Biochemist: Which surface does this minibinder cover on its target, the serine/threonine-protein kinase RsbW?

The target is: MTDAKRSLLFSSPPDDVDAVHEFLEQVWQANPGVGEFDRMAFETALIELAANVIQHASGEGGVTCVLSVTSDANGLHASLSDTADAGGVVLVDRAMPGELSESGRGIALIQALVDELRYERVDERNVWTISKAPQAIEPPPA

The starting binder is: SIIDKKVEELIEEAKKRNKFFGKILELLFENAKGKTNKVILKPQQGLMKILVSLTFPEKEQEKYKNILDEFFDKLMN

Folding the sequences together gives this model.
């Protein structure tokens, strides 16, 4: 069963990653069946990605983003499109963290937390795609 | 710093028990250092504490969670 797609439009400035956090709280309320590890890993990855996009664009006077999230039997899926120039954030192989720049360490973290992270440039927008399949991990104690 | 060293020791002990969870803990630690933004740091703190619960015997978990809380309090304050 596929849940409805939820989307957030935000611009930084004046928005920041608080907008993403607040949006994700609504997503989790709408999808109570998502395990705690999956929720926390996906949220950590999305917050890190959005933070990198916002930071890159700060030198250009800002960015407008659309974040979309769905949850289905195959797990969690998101896309983040933004209006910044191309090439601000790059994918890395599974390099050792100590050899990477700060943004490269952030991408390495995202790649470790999710099953897929893709980037493409479409019509003057950057489009990031993330997916995470359900992971069979018991919730932590209350 | 002293607390950073304690987290490094925590990570090394975690790797002995579960290499995958230890690697994620290491990446979270390296990514969190130098940041102060609570919205970025809170999910990382929560995820590291979940990993401690999944990696260590119950008797050891409180010690490691307290180490993580001290580390993140330093970053956010």
């Amino acid at each position: 069963m596929t849940d409805a797609k939820r989307s957030l439009l935000f611009s930084s400035p004046p928005d920041d990653v608080d907008a993403v956090h607040e949006f994700l709280e609504q997503v989790w309320q709408a999808n109570p069946g998502v395990g705690e590890f999956d929720r926390m890993a996906f949220e950590t990855a999305l917050i890190e990605l959005a933070a990198n996009v916002i930071q890159h664009a700060s030198g250009e006077g800002g960015v407008t983003c659309v974040l979309s999230v769905t949850s289905d039997a195959n797990g969690l899926h998101a896309s983040l499109s933004d209006t910044a120039d191309a090439g601000g954030v790059v994918l890395v192989d599974r390099a050792m963290p100590g050899e990477l720049s700060e943004s490269g360490r952030g991408i390495a973290l995202i790649q470790a937390l999710v099953d897929e992270l893709r980037y493409e440039r479409v019509d003057e927008r950057n489009v990031w795609t993330i997916s995470k399949a359900p992971q069979a991990i018991e919730p932590p104690p209350a | 710093s002293i607390i950073d060293k304690k987290v490094e020791e925590l990570i090394e002990e975690a790797k002995k028990r579960n290499k995958f969870f230890g690697k994620i803990l290491e990446l979270l630690f390296e990514n969190a250092k130098g940041k102060t933004n609570k919205v970025i740091l809170k999910p990382q703190q929560g995820l590291m504490k979940i990993l401690v619960s999944l990696t260590f015997p119950e008797k050891e978990q409180e010690k490691y969670k307290n180490i993580l809380d001290e580390f993140f309090d330093k970053l956010m304050n």

Structural biologist: It covers a largely helical face, with both hydrophobic and charged residues, and part of the C-terminal tail. All structures and binding changes here come from a model's prediction of each variant's interface, not from measurement.

Biochemist: Each trial edits the baseline, the best binder so far. What does Gln44Thr do?

Structural biologist: Binder Gln44, in helix 3, grazes target Thr44, Glu48 and Leu109. Computed binding is essentially unchanged, so the baseline stays. The new threonine has no lasting partner and binder Ile40 leaves target Ala51, suggesting these contacts matter little.

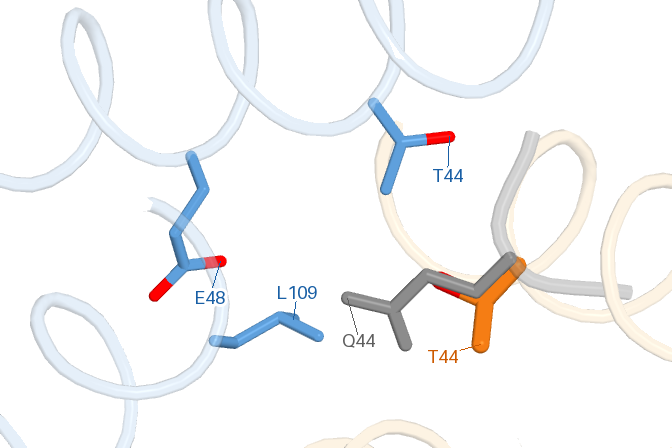
Gln44Thr, with the old side chain gray, the new one orange, and target Thr44, Glu48 and Leu109 blue. Each close-up shows one of several predicted models, with close polar atoms joined by dashes; the discussion ignores those that don't recur across predictions.

Biochemist: And Phe20Glu?

Structural biologist: Phe20, in helix 2, only brushes target Gln135. The predicted gain is large, and the edit is carried forward. Glu20 holds no steady contact, and some packing on target Ile137, Pro97 and Ala51 is lost, so contacts don't explain it. Perhaps a charge suits this position better than an underused aromatic ring.

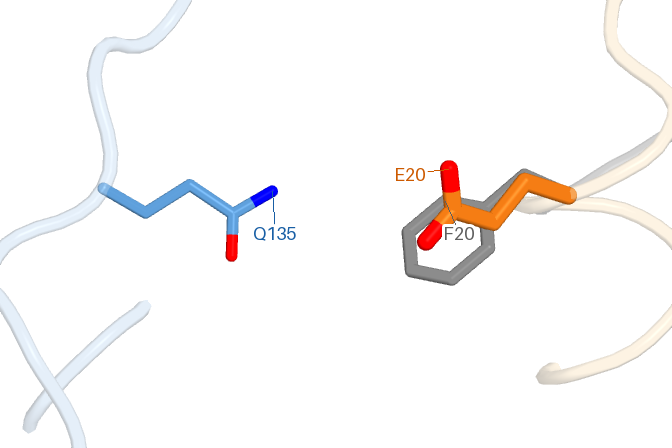
Phe20Glu beside target Gln135.

Biochemist: What about Leu27Met+Leu51Trp?

Structural biologist: Leu27 in helix 2 rests on target Leu109, and Leu51 in helix 3 on target Phe37. The pair ranks worse. Both keep their partners, and Met27 adds target Ala108 and Ala112. Methionine's flexibility or tryptophan's bulk may outweigh the extra contact.

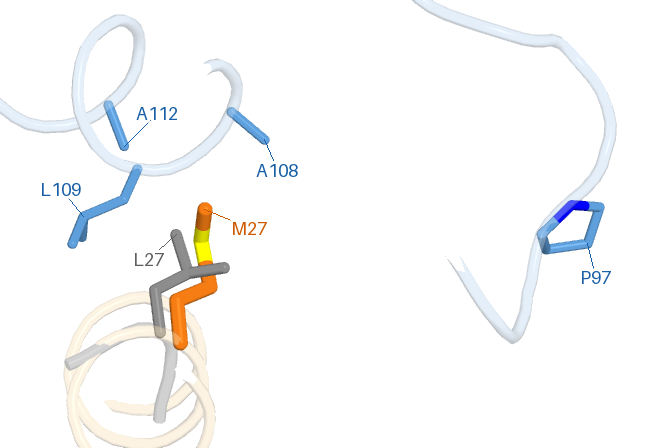
Leu27Met with target Pro97, Ala108, Leu109 and Ala112.

Biochemist: How does Gly34Ser fare?

Structural biologist: Gly34 sits in a loop, with no regular target partner. Computed binding goes down. Serine skims target Glu102 and Arg105, but the loop may need a backbone shape that glycine adopts more easily.

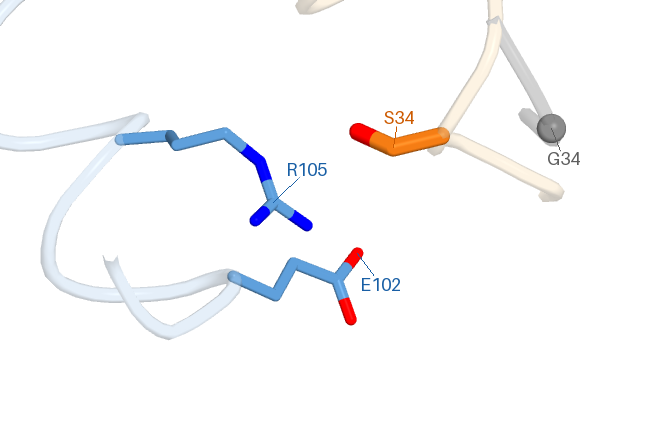
Gly34Ser near target Glu102 and Arg105.

Biochemist: And Phe56Tyr?

Structural biologist: This loop residue lightly touches target Pro140. The variant ranks about level, leaving the baseline in place. Tyrosine makes the same glancing contact, so its hydroxyl seems to add little.

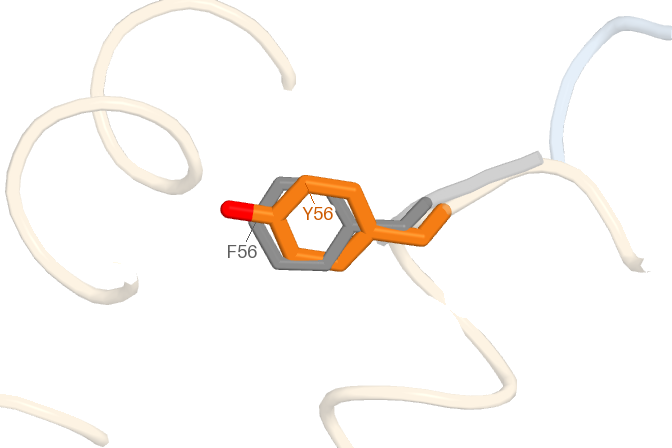
Phe56Tyr, with no target residue near enough to draw.

Biochemist: What happens with Lys23Glu+Leu51Ile?

Structural biologist: Lys23, in helix 2, has no stable contact, while Leu51 lies against target Phe37. Computed binding goes up, and both edits join the baseline. Glu23 remains unpartnered and Ile51 only grazes Phe37, but binder Phe21 now meets that ring. Target Thr44 gains packing from binder Leu47 and a hydrogen bond with the backbone of binder Pro43, while binder Val39 leaves target His21. The helices may settle better, or glutamate may relieve repulsion from target Arg94, near Lys23 in the starting design; neither edit can take sole credit.

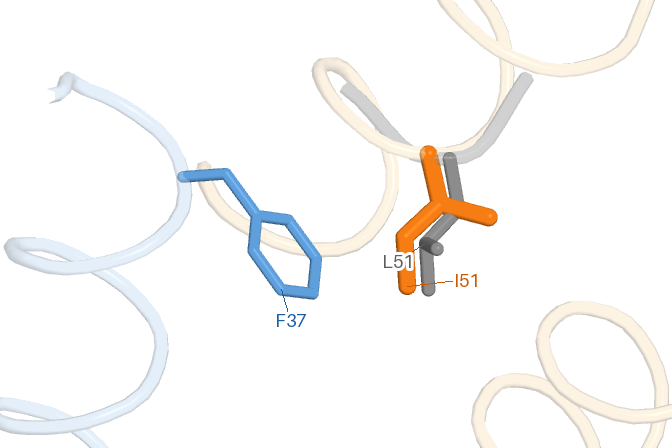
Leu51Ile beside target Phe37.

Biochemist: And Leu28Arg+Ser53Met?

Structural biologist: Leu28 in helix 2 leans on target Leu109, and Ser53 in helix 3 brushes target Pro140. There is a large predicted loss, with no reliable placement of the binder. Putting charge into a hydrophobic contact is a plausible cause, though methionine's added bulk could contribute.

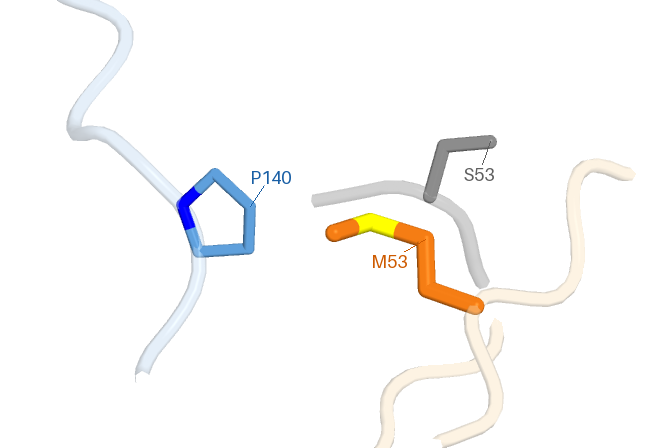
Ser53Met near target Pro140, overlaid on the earlier design's pose.

Biochemist: What does Pro57Tyr do?

Structural biologist: Pro57, in a loop, sits against target Ala142. The variant ranks far worse. Its contacts are too uncertain to read, but proline's rigidity may help shape this loop.

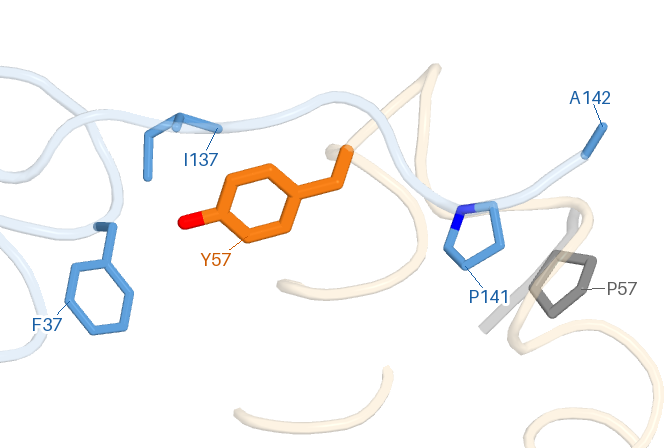
Pro57Tyr overlaid on the earlier pose, with target Phe37, Ile137, Pro141 and Ala142.

Biochemist: How about Ile40Tyr+Ile50Trp?

Structural biologist: Both are in helix 3. Ile40 skims target Val17, Ile47, Glu48 and Ala51, while Ile50 packs against target Glu36, Phe37 and Met40. Computed binding drops sharply. Tyr40 rests on target Ile47 and Trp50 keeps the old partners. Despite some new packing elsewhere, binder Lys35 loses its salt bridge to target Glu48, and the recent contacts of binder Phe21 and Pro43 disappear. One or both large rings probably shift the binder.

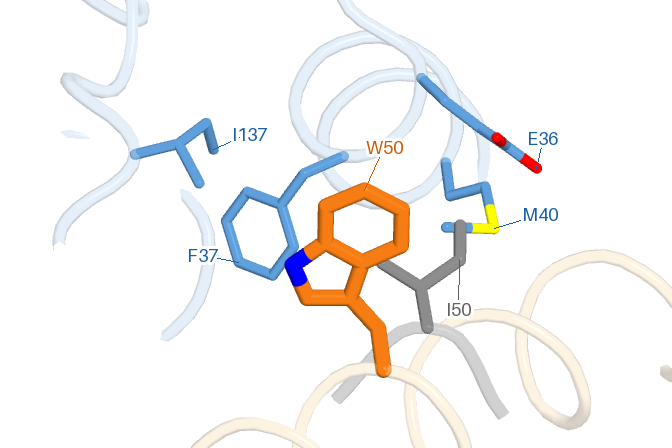
Ile50Trp with target Glu36, Phe37, Met40 and Ile137.

Biochemist: And Leu54Val?

Structural biologist: Leu54, in helix 3, bridges target Phe37 and Ile137. The predicted loss is large, and no dependable complex emerges. Valine may be too short to span them, and it is less suited to helices.

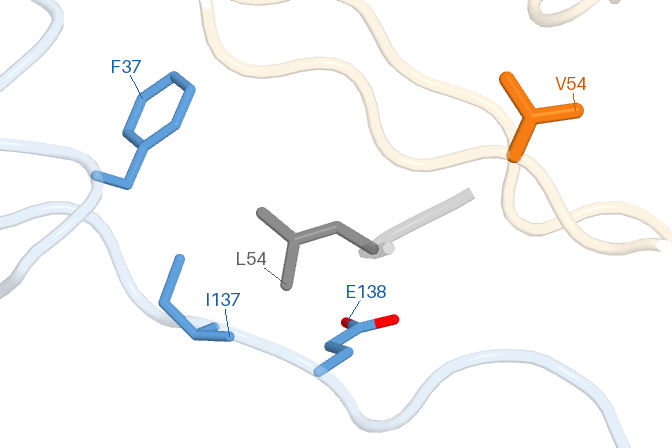
Leu54Val overlaid on the earlier pose, with target Phe37, Ile137 and Glu138.

Biochemist: What about Leu27Trp+Val39Asn?

Structural biologist: Leu27 contacts target Leu109, and binder Val39, in helix 3, covers target Val17 and Asp18. Together the edits rank worse. Trp27 moves to target Leu100, Arg105 and Ala108, while Asn39 keeps only Asp18. Giving up either original hydrophobic contact could account for it.

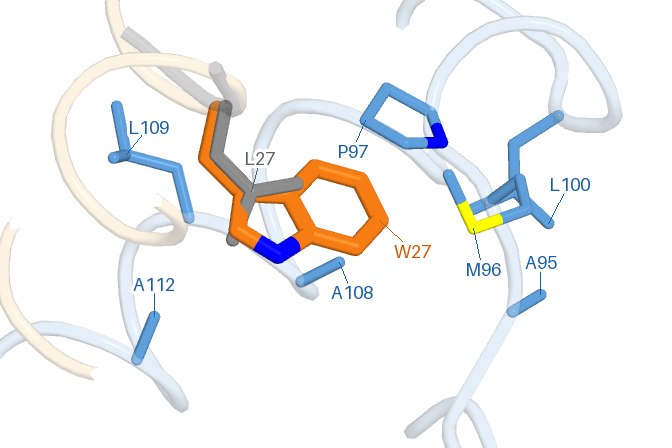
Leu27Trp with target residues including Leu100, Ala108 and Leu109.

Biochemist: How does Leu28Tyr fare?

Structural biologist: Leu28 nestles against target Leu109. Computed binding falls steeply, and the binder's position becomes uncertain. This spot may fit leucine too snugly for a larger, more polar side chain, which would also agree with the arginine trial.

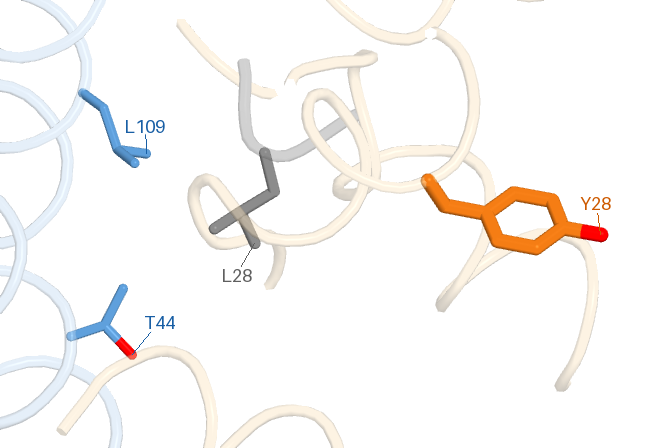
Leu28Tyr overlaid on the earlier pose, with target Thr44 and Leu109.

Biochemist: And Leu47Met?

Structural biologist: Binder Leu47, in helix 3, sits among target Phe37, Met40, Ala41, Thr44 and Leu113. The edit ranks far worse, with no trustworthy arrangement to inspect. Methionine is also hydrophobic, so leucine's branched shape probably matters.

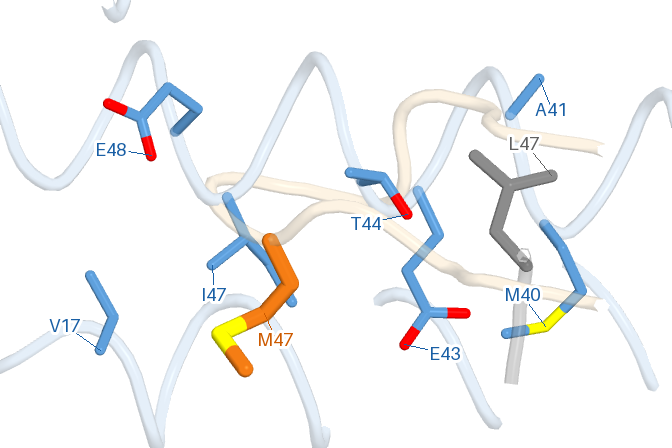
Leu47Met overlaid on the earlier pose, with target residues including Met40, Ala41 and Thr44.

Biochemist: What happens with Phe21Asn+Leu54Phe?

Structural biologist: Phe21, in helix 2, meets target Phe37, as does Leu54, which also reaches target Ile137. A large predicted loss follows, and the complex is poorly defined. Removing one ring could uncover Phe37, or adding the other could crowd it.

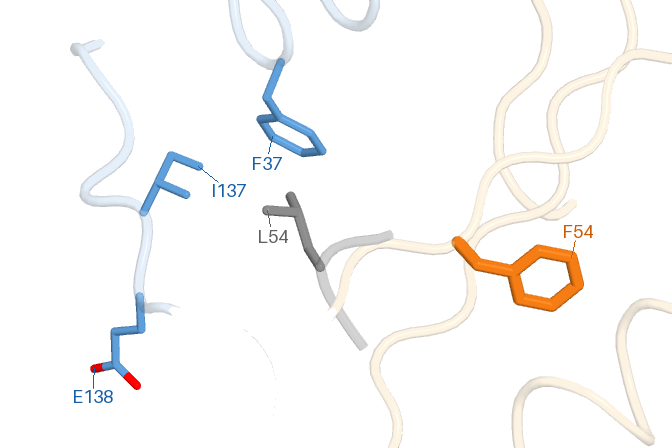
Leu54Phe overlaid on the earlier pose, with target Phe37, Ile137 and Glu138.

Biochemist: What does Ser53Trp do?

Structural biologist: Ser53 just reaches target Pro140. The variant ranks far worse. Tryptophan lies against target Pro139, while binder Pro57 loses target Ala142. A large side chain here may displace the target's tail, which would fit the earlier methionine too.

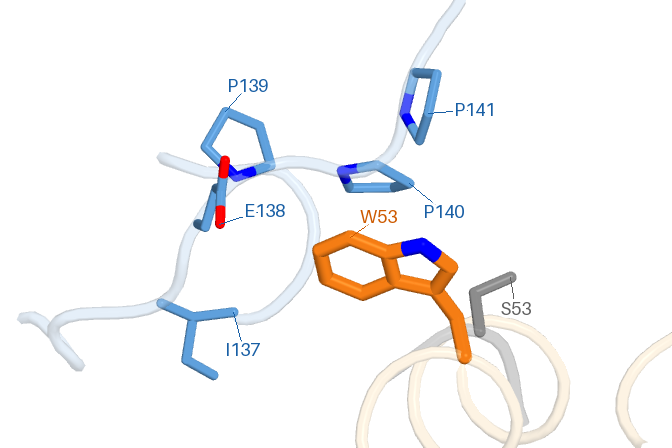
Ser53Trp with target Ile137, Glu138, Pro139, Pro140 and Pro141.

Biochemist: And Phe21Ser+Asn31Leu?

Structural biologist: Phe21 rests on target Phe37. Asn31, also in helix 2, hydrogen-bonds to the backbone of target Arg105 and Gly106 and lies against target Arg105 and Leu109. Computed binding goes far down, without a clear docking position. Leucine's side chain cannot make those bonds, and serine cannot replace a ring's packing; either may be responsible.

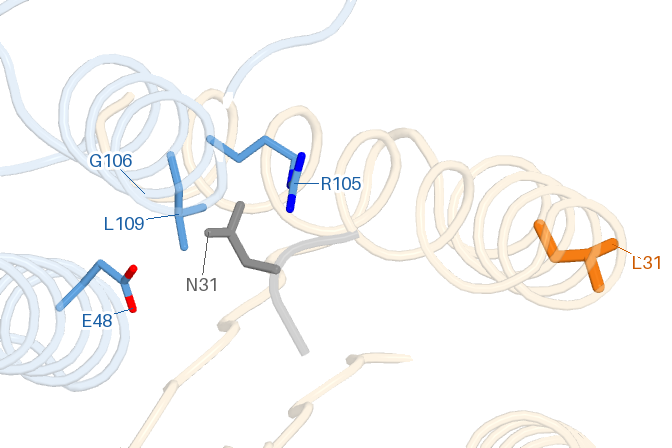
Asn31Leu overlaid on the earlier pose, with target Glu48, Arg105, Gly106 and Leu109.

Biochemist: How about Val39Ile+Ile51Val?

Structural biologist: Val39 covers target Val17 and Asp18, while Ile51 grazes target Phe37. The pair brings a large predicted loss, and its contacts cannot be read reliably. The extra carbon may crowd one site, or the missing one may leave a gap at the other.

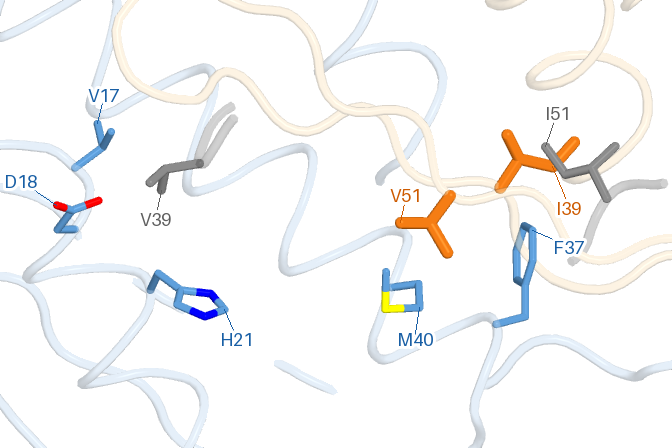
Val39Ile+Ile51Val overlaid on the earlier pose, with target Val17, Asp18, His21, Phe37 and Met40.

Biochemist: And Ile50Leu?

Structural biologist: Ile50 sits against target Glu36, Phe37 and Met40. Computed binding goes up, and the edit enters the baseline. Leucine keeps the same partners, and binder Leu27 adds target Ala108. Leucine may suit the helix better while avoiding the bulk of the earlier tryptophan.

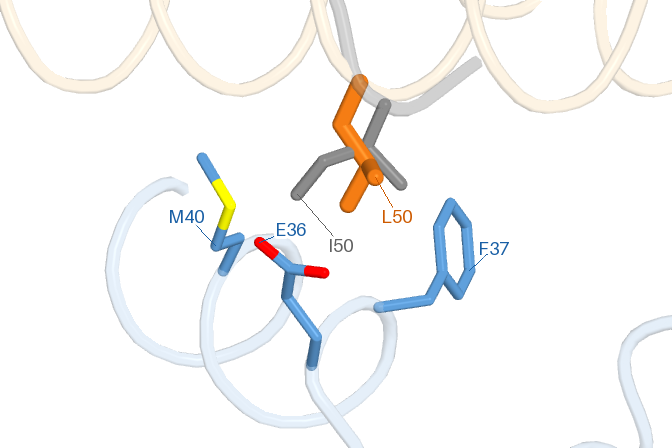
Ile50Leu with target Glu36, Phe37 and Met40.

Biochemist: Which design ranks best overall?

Structural biologist: It carries Phe20Glu+Lys23Glu+Ile50Leu+Leu51Ile, ranks far better than the start, and has a confidently predicted interface.

Its sequence is: SIIDKKVEELIEEAKKRNKEFGEILELLFENAKGKTNKVILKPQQGLMKLIVSLTFPEKEQEKYKNILDEFFDKLMN

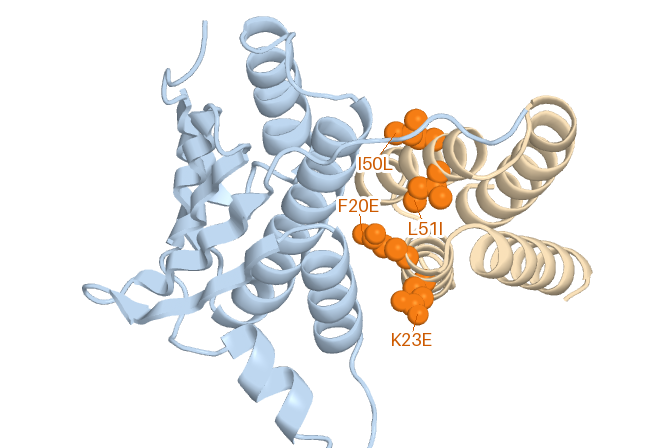
The final complex, with the target pale blue, the binder pale orange and the changed side chains as orange spheres.

Biochemist: So what does this target want from a binder?

Structural biologist: The predictions favor closely fitted hydrophobic side chains on two patches. Around target Phe37, these are the binder's leucines at 47, 50 and 54, with Phe21 and Ile51. On target Leu109, they are binder Leu27 and Leu28. Binder Val39 and Ile40 extend the packing toward target Val17 and Ala51.

They also favor keeping the polar anchors: binder Asn31 bonded to the backbone of target Arg105, and binder Lys35 paired with target Glu48. Glutamate is preferred at binder position 20, and possibly 23, although neither has a steady partner. Binder Gly34 and Pro57 are best left in their loops, and position 53 small.

The predictions argue against adding large rings to packed sites or putting polar side chains in hydrophobic contacts. Even conservative swaps at binder Leu47 and Leu54 bring large predicted losses, so shape appears to matter as much as hydrophobicity.